# Designing a minibinder for a PqqD family protein

The target is a PqqD family protein from Acidobacteriota.

Target sequence: MYEVSTGVRSTRNEDGGIVLDIDHGQMFRLNPVGALILESLAKGSTETEIAKEISRQYSISEEMAAADVREFLGSLEQHKLVRAQQREKVS

Starting binder sequence: QSELEFVSIEELKSLGSVENVLYVYRAYIFGREELLEKAPFPYAISPEDAERLIEIARLFRAAPPEPVAGGARPEDAARSRRPFLYRYRLRQ

Structure prediction before any mutation:
């Protein structure tokens, strides 16, 4: 559904993450779960796969994790850090 | 509001590799400055640019980031199972 925007680069560790948006000249900080989501998305994980990983790591239901992931991706989109992936087109 | 407002987007872009920028910022923002003493930057950088990048990273560490609308404070978010995003303001 979402992919990381082209000009966005990030790094993370156990303490969280740092995001640089070169195209818009912005810098962000992420807490540990937020950094996990962004990095997993950049590696090509689906939202379902990310939710399962969060569910396992933080001992919450997959449903709760999925809701948190979906809401967070919406926030990232509002700040142009991710964008909706276009569906394949015949043309 | 913060001292980061004297840092321009053009200056950050001129400091070379994004990887060098992220490397320094992660070390400073998360309190791991000792890593910078032992390892070279991932990509070549002049002594002057390296010093400036480290100075800017220090300013990021000192400045409180602003939560994205409705966000929790960083200290509360560090232990949260919910994801949070914070923004740093830069000079235009």
């Amino acid at each position: 559904m979402y992919e990381v925007s082209t000009g966005v680069r990030s790094t993370r560790n156990e303490d969280g993450g740092i995001v640089l948006d070169i195209d818009h000249g912005q810098m962000f900080r992420l807490n540990p779960v937020g950094a996990l989501i962004l990095e997993s998305l950049a590696k090509g994980s689906t939202e379902t796969e990310i939710a399962k990983e969060i569910s396992r790591q933080y001992s919450i239901s997959e449903e709760m994790a999925a809701a948190d992931v979906r809401e967070f991706l919406g926030s990232l989109e509002q700040h142009k850090l991710v964008r909706a992936q276009q569906r394949e087109k015949v043309s | 509001q913060s001292e980061l407002e004297f840092v321009s987007i053009e200056e950050l872009k001129s400091l070379g590799s994004v990887e060098n920028v992220l490397y320094v910022y992660r070390a400073y923002i998360f309190g791991r400055e000792e890593l910078l003493e032992k390892a070279p930057f991932p990509y070549a950088i002049s002594p002057e640019d390296a010093e400036r990048l480290i100075e800017i990273a220090r300013l990021f560490r000192a400045a409180p980031p602003e939560p994205v609308a409705g966000g929790a404070r960083p200290e509360d978010a560090a232990r949260s199972r919910r994801p949070f995003l914070y923004r740093y303001r830069l000079r235009q």

All structures and binding effects here are computational predictions, with no experimental measurements behind them.

Round 1. The first substitution is L to K at binder position 85, and the modelled interface deteriorates sharply. L85 sits on the binder's strand and rests against the target's F28, L30, F72, L76 and L81, a thoroughly hydrophobic patch. With lysine, no reliable bound arrangement emerges, probably because a charged group is costly to bury there.

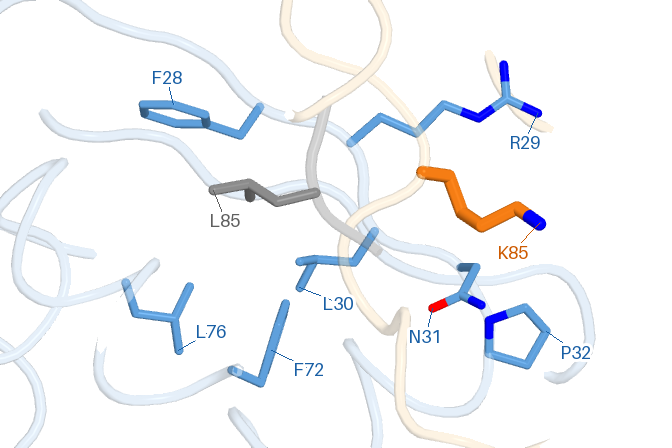
L to K at position 85, overlaid on the earlier pose near target F28, L30, F72 and L76, with the old side chain gray, the new one orange and target residues blue. These views use one predicted model apiece and draw its polar contacts as dashes; some don't hold up in repeat predictions, and the text doesn't count them.

Round 2. Changing L to R at position 85 gives a binder predicted to bind far worse. Again the model cannot place it with confidence. Arginine is longer than leucine and ends in a charged group that needs water or polar partners, which this patch seems unable to supply. The starting design remains the current lead.

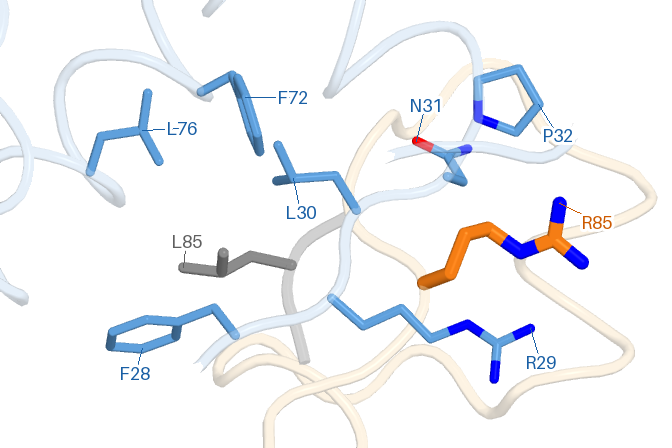
L to R at position 85, overlaid on the earlier pose near target F28, L30, F72 and L76.

Round 3. With D to N at position 49 and L to I at position 85 together, the modelled interface improves. Position 49, in the binder's fourth helix, has no lasting target contact either way. Isoleucine keeps position 85 hydrophobic, retaining the target's F28, L30, F72 and L76 while giving up L81. Elsewhere, binder F30 reaches target N13 and binder V68 reaches target F28. Neither substitution can be credited alone, and both go into the current lead.

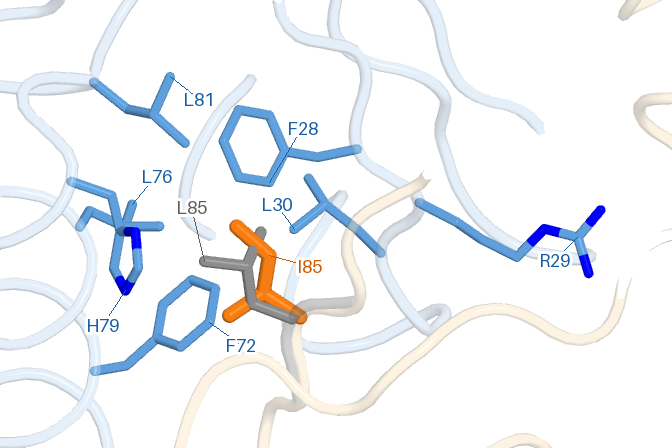
L to I at position 85, with target F28, L30, F72, L76, H79 and L81.

Round 4. After S to I at position 80, the design is predicted to bind much worse. This loop serine only grazes the target's N31, V33 and Y58, and isoleucine just brushes N31 and V33. Farther away, binder Y25 loses target I18 and binder V68 loses target F28, although binder I29 and F30 gain contacts. A bulky, branched side chain may disturb the loop, but the contacts do little to explain so large a drop.

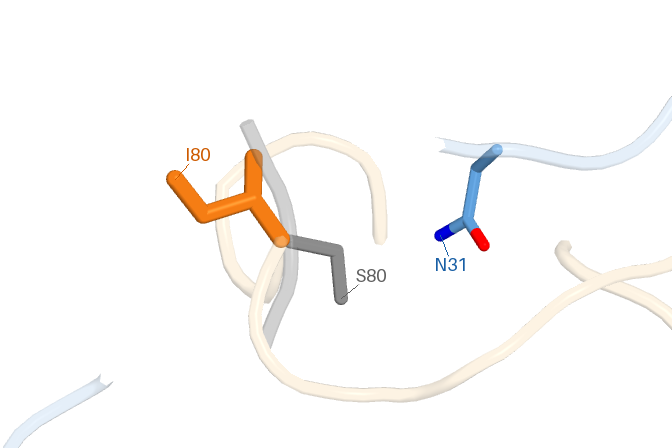
S to I at position 80, beside target N31.

Round 5. Next comes F to L at position 30, and the modelled interface deteriorates. In the current lead, this phenylalanine in the binder's second helix lies against target N13. Leucine meets target G16 and I18 instead. Binder R32 gains salt bridges to target E14 and D15, while binder Y25 loses target I18. The broad aromatic ring may cover this turn of the target better than leucine does.

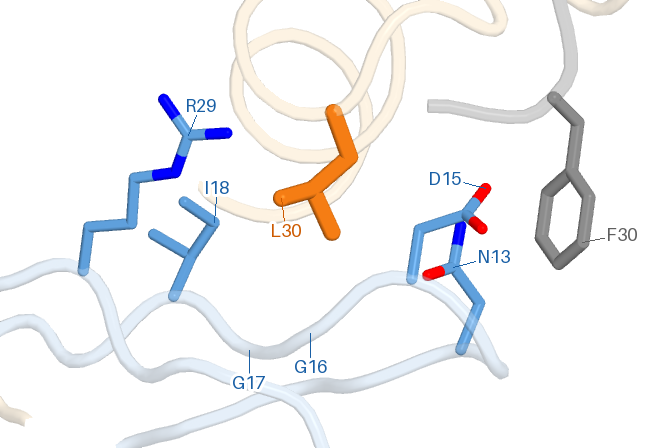
F to L at position 30, with the old binder overlaid on the new pose near target N13, G16 and I18.

Round 6. The variant with R to G at position 87 is predicted to bind worse. R87 belongs to the binder's strand and leans on target F28, whereas glycine makes only glancing contact with target M27 and F28. Binder Y25 also loses target I18, and gains elsewhere do not compensate. Removing the side chain likely uncovers the aromatic ring, and glycine's flexibility may loosen the strand too.

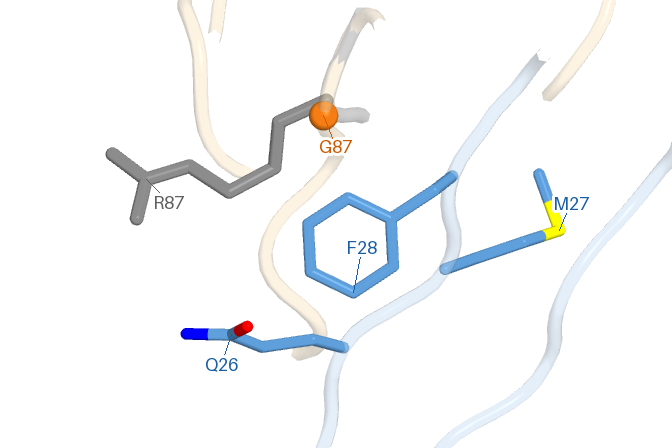
R to G at position 87, with target Q26, M27 and F28.

Round 7. Pairing P to S at position 83 with Y to V at position 86 makes the modelled interface deteriorate severely. P83, just before the binder's strand, nestles against the target's V33, I37 and F72. Y86 lies against target R29 and forms a backbone hydrogen bond with it. The variant has no dependable bound pose. Losing proline's rigid, nonpolar ring or tyrosine's broad surface could each matter, and this round cannot separate them.

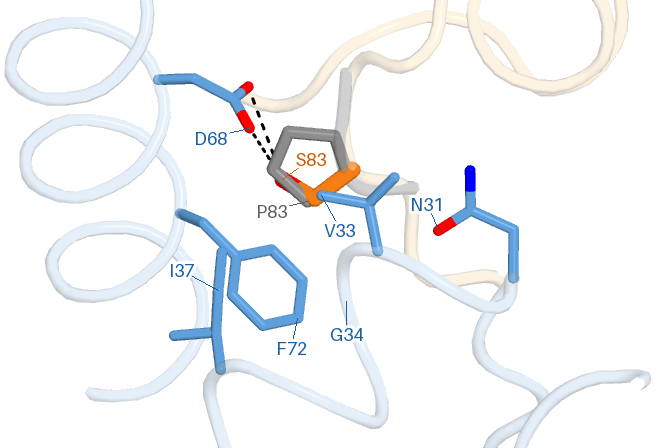
P to S at position 83, with target V33, I37 and F72.

Round 8. When R changes to Q at position 26, the modelled interface improves. In the current lead, this arginine in the second helix rests on target T11. Glutamine touches the target's T11, R12 and N13, and hydrogen bonds to N13 and the backbone of G16. Its neutral amide can both donate and accept hydrogen bonds, which seems to suit this polar turn. Binder I9 also gains target Q26, binder I29 gains target R29, and binder F30 trades target N13 for D15. The substitution is carried forward.

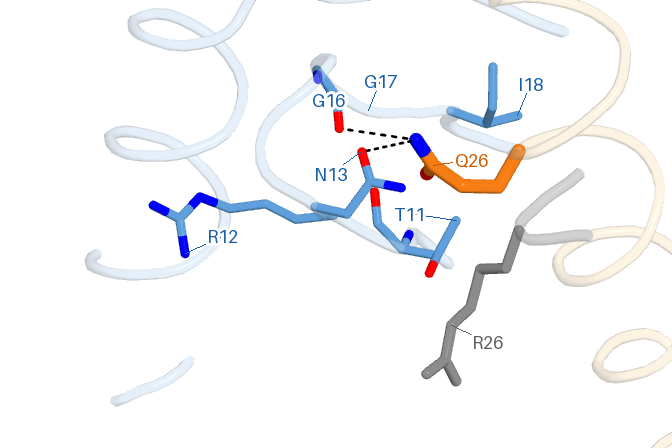
R to Q at position 26, with target T11, R12, N13 and G16.

Round 9. Q to N at position 26, combined with L to P at position 35, is predicted to bind far worse. The shorter asparagine keeps the hydrogen bond to target N13 and touches T11 and I18, but loses R12 and the bond to G16. Binder V21 and L22 also come away from target L20. Position 35 makes no stable target contact before or after, though proline could distort the third helix, where it sits. Either substitution, or both, may be responsible.

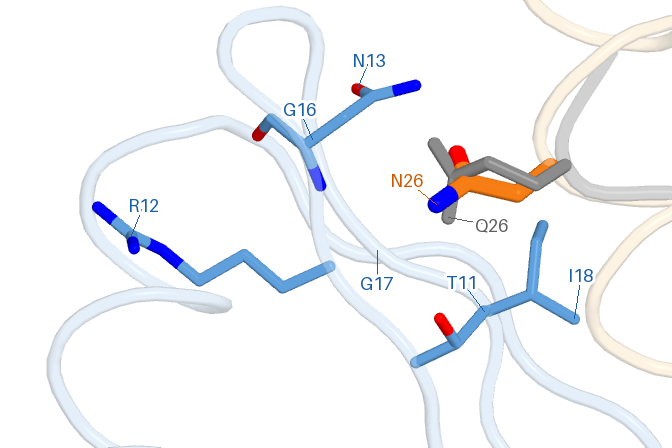
Q to N at position 26, with target T11, N13, G16 and I18.

Round 10. This round brings R to W at position 81 and Y to D at position 86, and the modelled interface deteriorates greatly. Loop residue R81 lies on the target's Y58 and I60 and forms a salt bridge with D68. Tryptophan touches these and M64, but cannot pair with the charge. Aspartate at 86 keeps the backbone bond to target R29 and replaces tyrosine's packing with a salt bridge. Binder I9, K13 and V21 lose contacts too. The blame cannot be divided, but a new salt bridge evidently does not guarantee a better prediction.

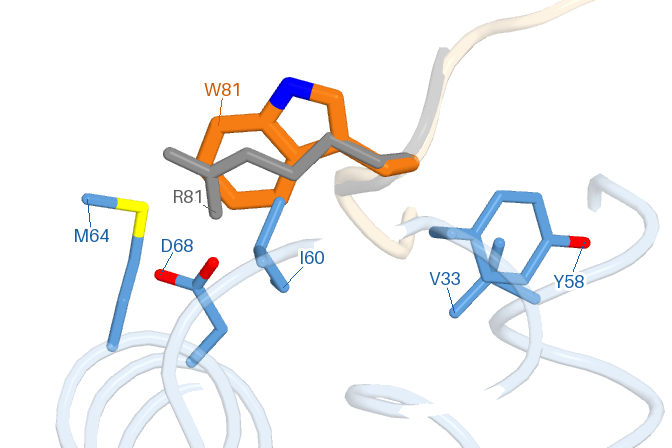
R to W at position 81, with target Y58, I60, M64 and D68.

Round 11. With P to A at position 65, the design is predicted to bind worse. This loop proline only skims target R29, and alanine has no persistent target contact. Binder I9 also loses target Q26. So little direct contact changes that the cause is uncertain, though proline may help hold the loop in shape.

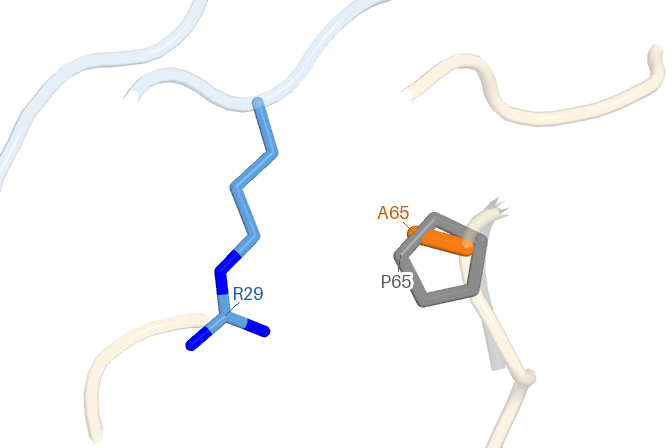
P to A at position 65, near target R29.

Round 12. Substituting Q to P at position 1 leaves the modelled interface essentially unchanged. Neither residue at this end of the binder has any sustained contact with the target, which probably explains the indifference. The current lead keeps its glutamine.

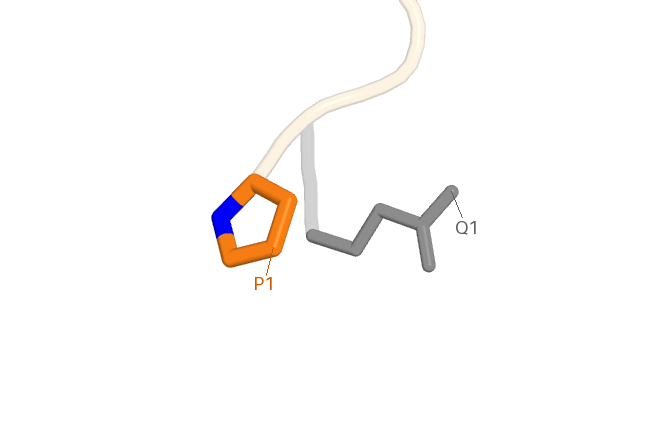
Q to P at position 1, with no target residue close enough to be drawn.

Round 13. A change from K to L at position 13 is predicted to bind better. Both side chains reach from the binder's first helix to target I22, so the contact partner stays the same. The likely difference is chemical: leucine offers isoleucine a wholly nonpolar surface, without lysine's charged tip. L13 joins the current lead.

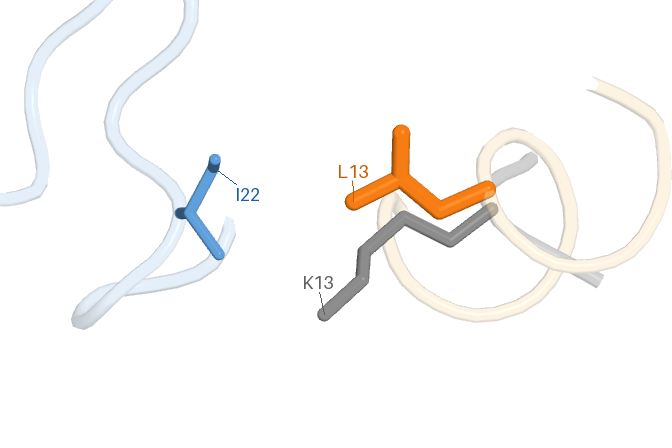
K to L at position 13, beside target I22.

Round 14. For Y to L at position 25, predicted binding stays about level. Tyrosine in the second helix rests on target M27, and leucine keeps that contact while adding target I18. Meanwhile binder I9 loses target M27, binder Q26 loses target R12, and binder I85 loses target L76. The gain and losses may cancel, and an aromatic ring seems optional here. The current lead retains tyrosine.

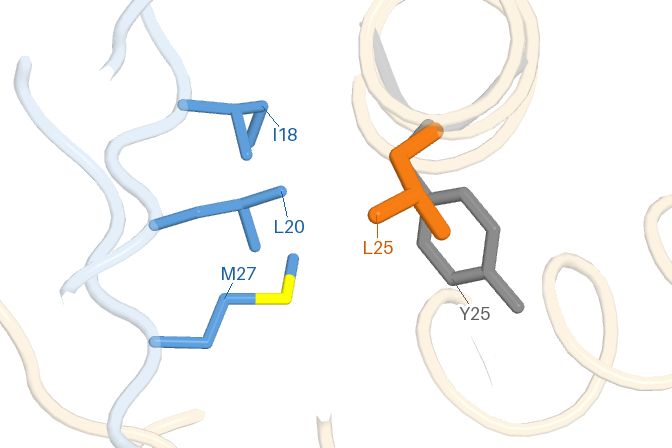
Y to L at position 25, with target I18, L20 and M27.

Round 15. Reverting I to L at position 85 makes no appreciable difference to the modelled interface. Leucine touches the same target patch of F28, L30, F72 and L76 and regains L81, while binder V68 loses target F28. The two residues look interchangeable in this background, which cautions against crediting isoleucine alone for round 3. I85 stays.

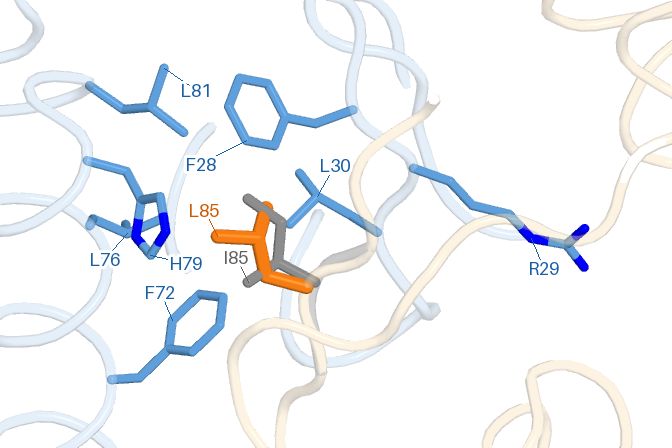
I to L at position 85, with target F28, L30, F72, L76 and L81.

Round 16. With I to E at position 85, the binder is predicted to bind much worse. Glutamate leaves the hydrophobic patch altogether, touching target N31 and forming a salt bridge and a backbone hydrogen bond with target R29. That backbone partner belongs to binder Y86 in the current lead, suggesting that the strand shifts to keep the charge unburied. Binder L13 also loses target I22. Together with lysine and arginine, this points to a site that rejects charge of either sign.

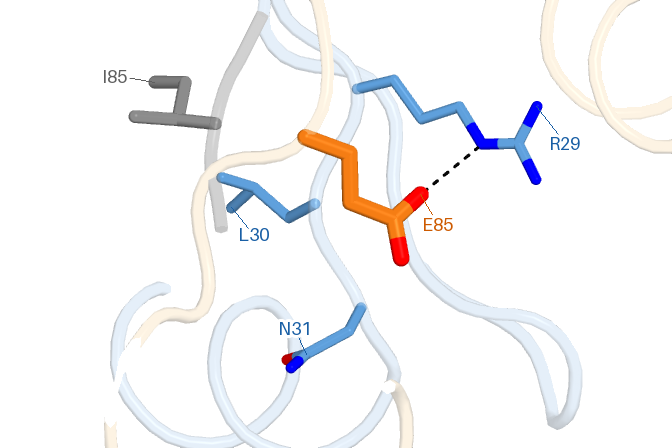
I to E at position 85, with the old binder overlaid on the new pose near target R29, L30 and N31.

The best design is the lead from round 13, carrying K to L at position 13, R to Q at position 26, D to N at position 49 and L to I at position 85. It is predicted to bind far better than the starting design, and its interface is modelled with confidence.

Final binder sequence: QSELEFVSIEELLSLGSVENVLYVYQAYIFGREELLEKAPFPYAISPENAERLIEIARLFRAAPPEPVAGGARPEDAARSRRPFIYRYRLRQ

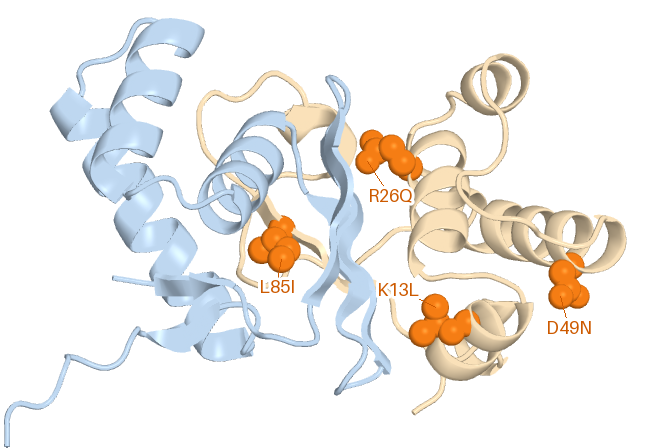
The whole final complex, with the target pale blue, the binder pale orange and side chains that differ from the start as orange spheres.

What does this target want from a binder? The predictions favor a strand that pairs with the target's own, with binder F84, Y86 and Y88 making backbone hydrogen bonds to target N31, R29 and M27. On that strand, position 85 calls for leucine or isoleucine against target F28, L30, F72 and L76, and position 87 does better with arginine covering F28 than with glycine. Binder R81, P83 and Y86 look worth keeping, although they were only changed in pairs.

On the binder's helices, the predictions favor leucine at 13 against target I22, glutamine at 26 for hydrogen bonds to target N13 and G16, and phenylalanine at 30 over the neighbouring turn. Position 25 accepts tyrosine or leucine against target M27.

Above all, the models argue against a charge at position 85. They also disfavor isoleucine in place of S80 and alanine in place of P65, so even binder loop residues that hardly meet the target deserve care.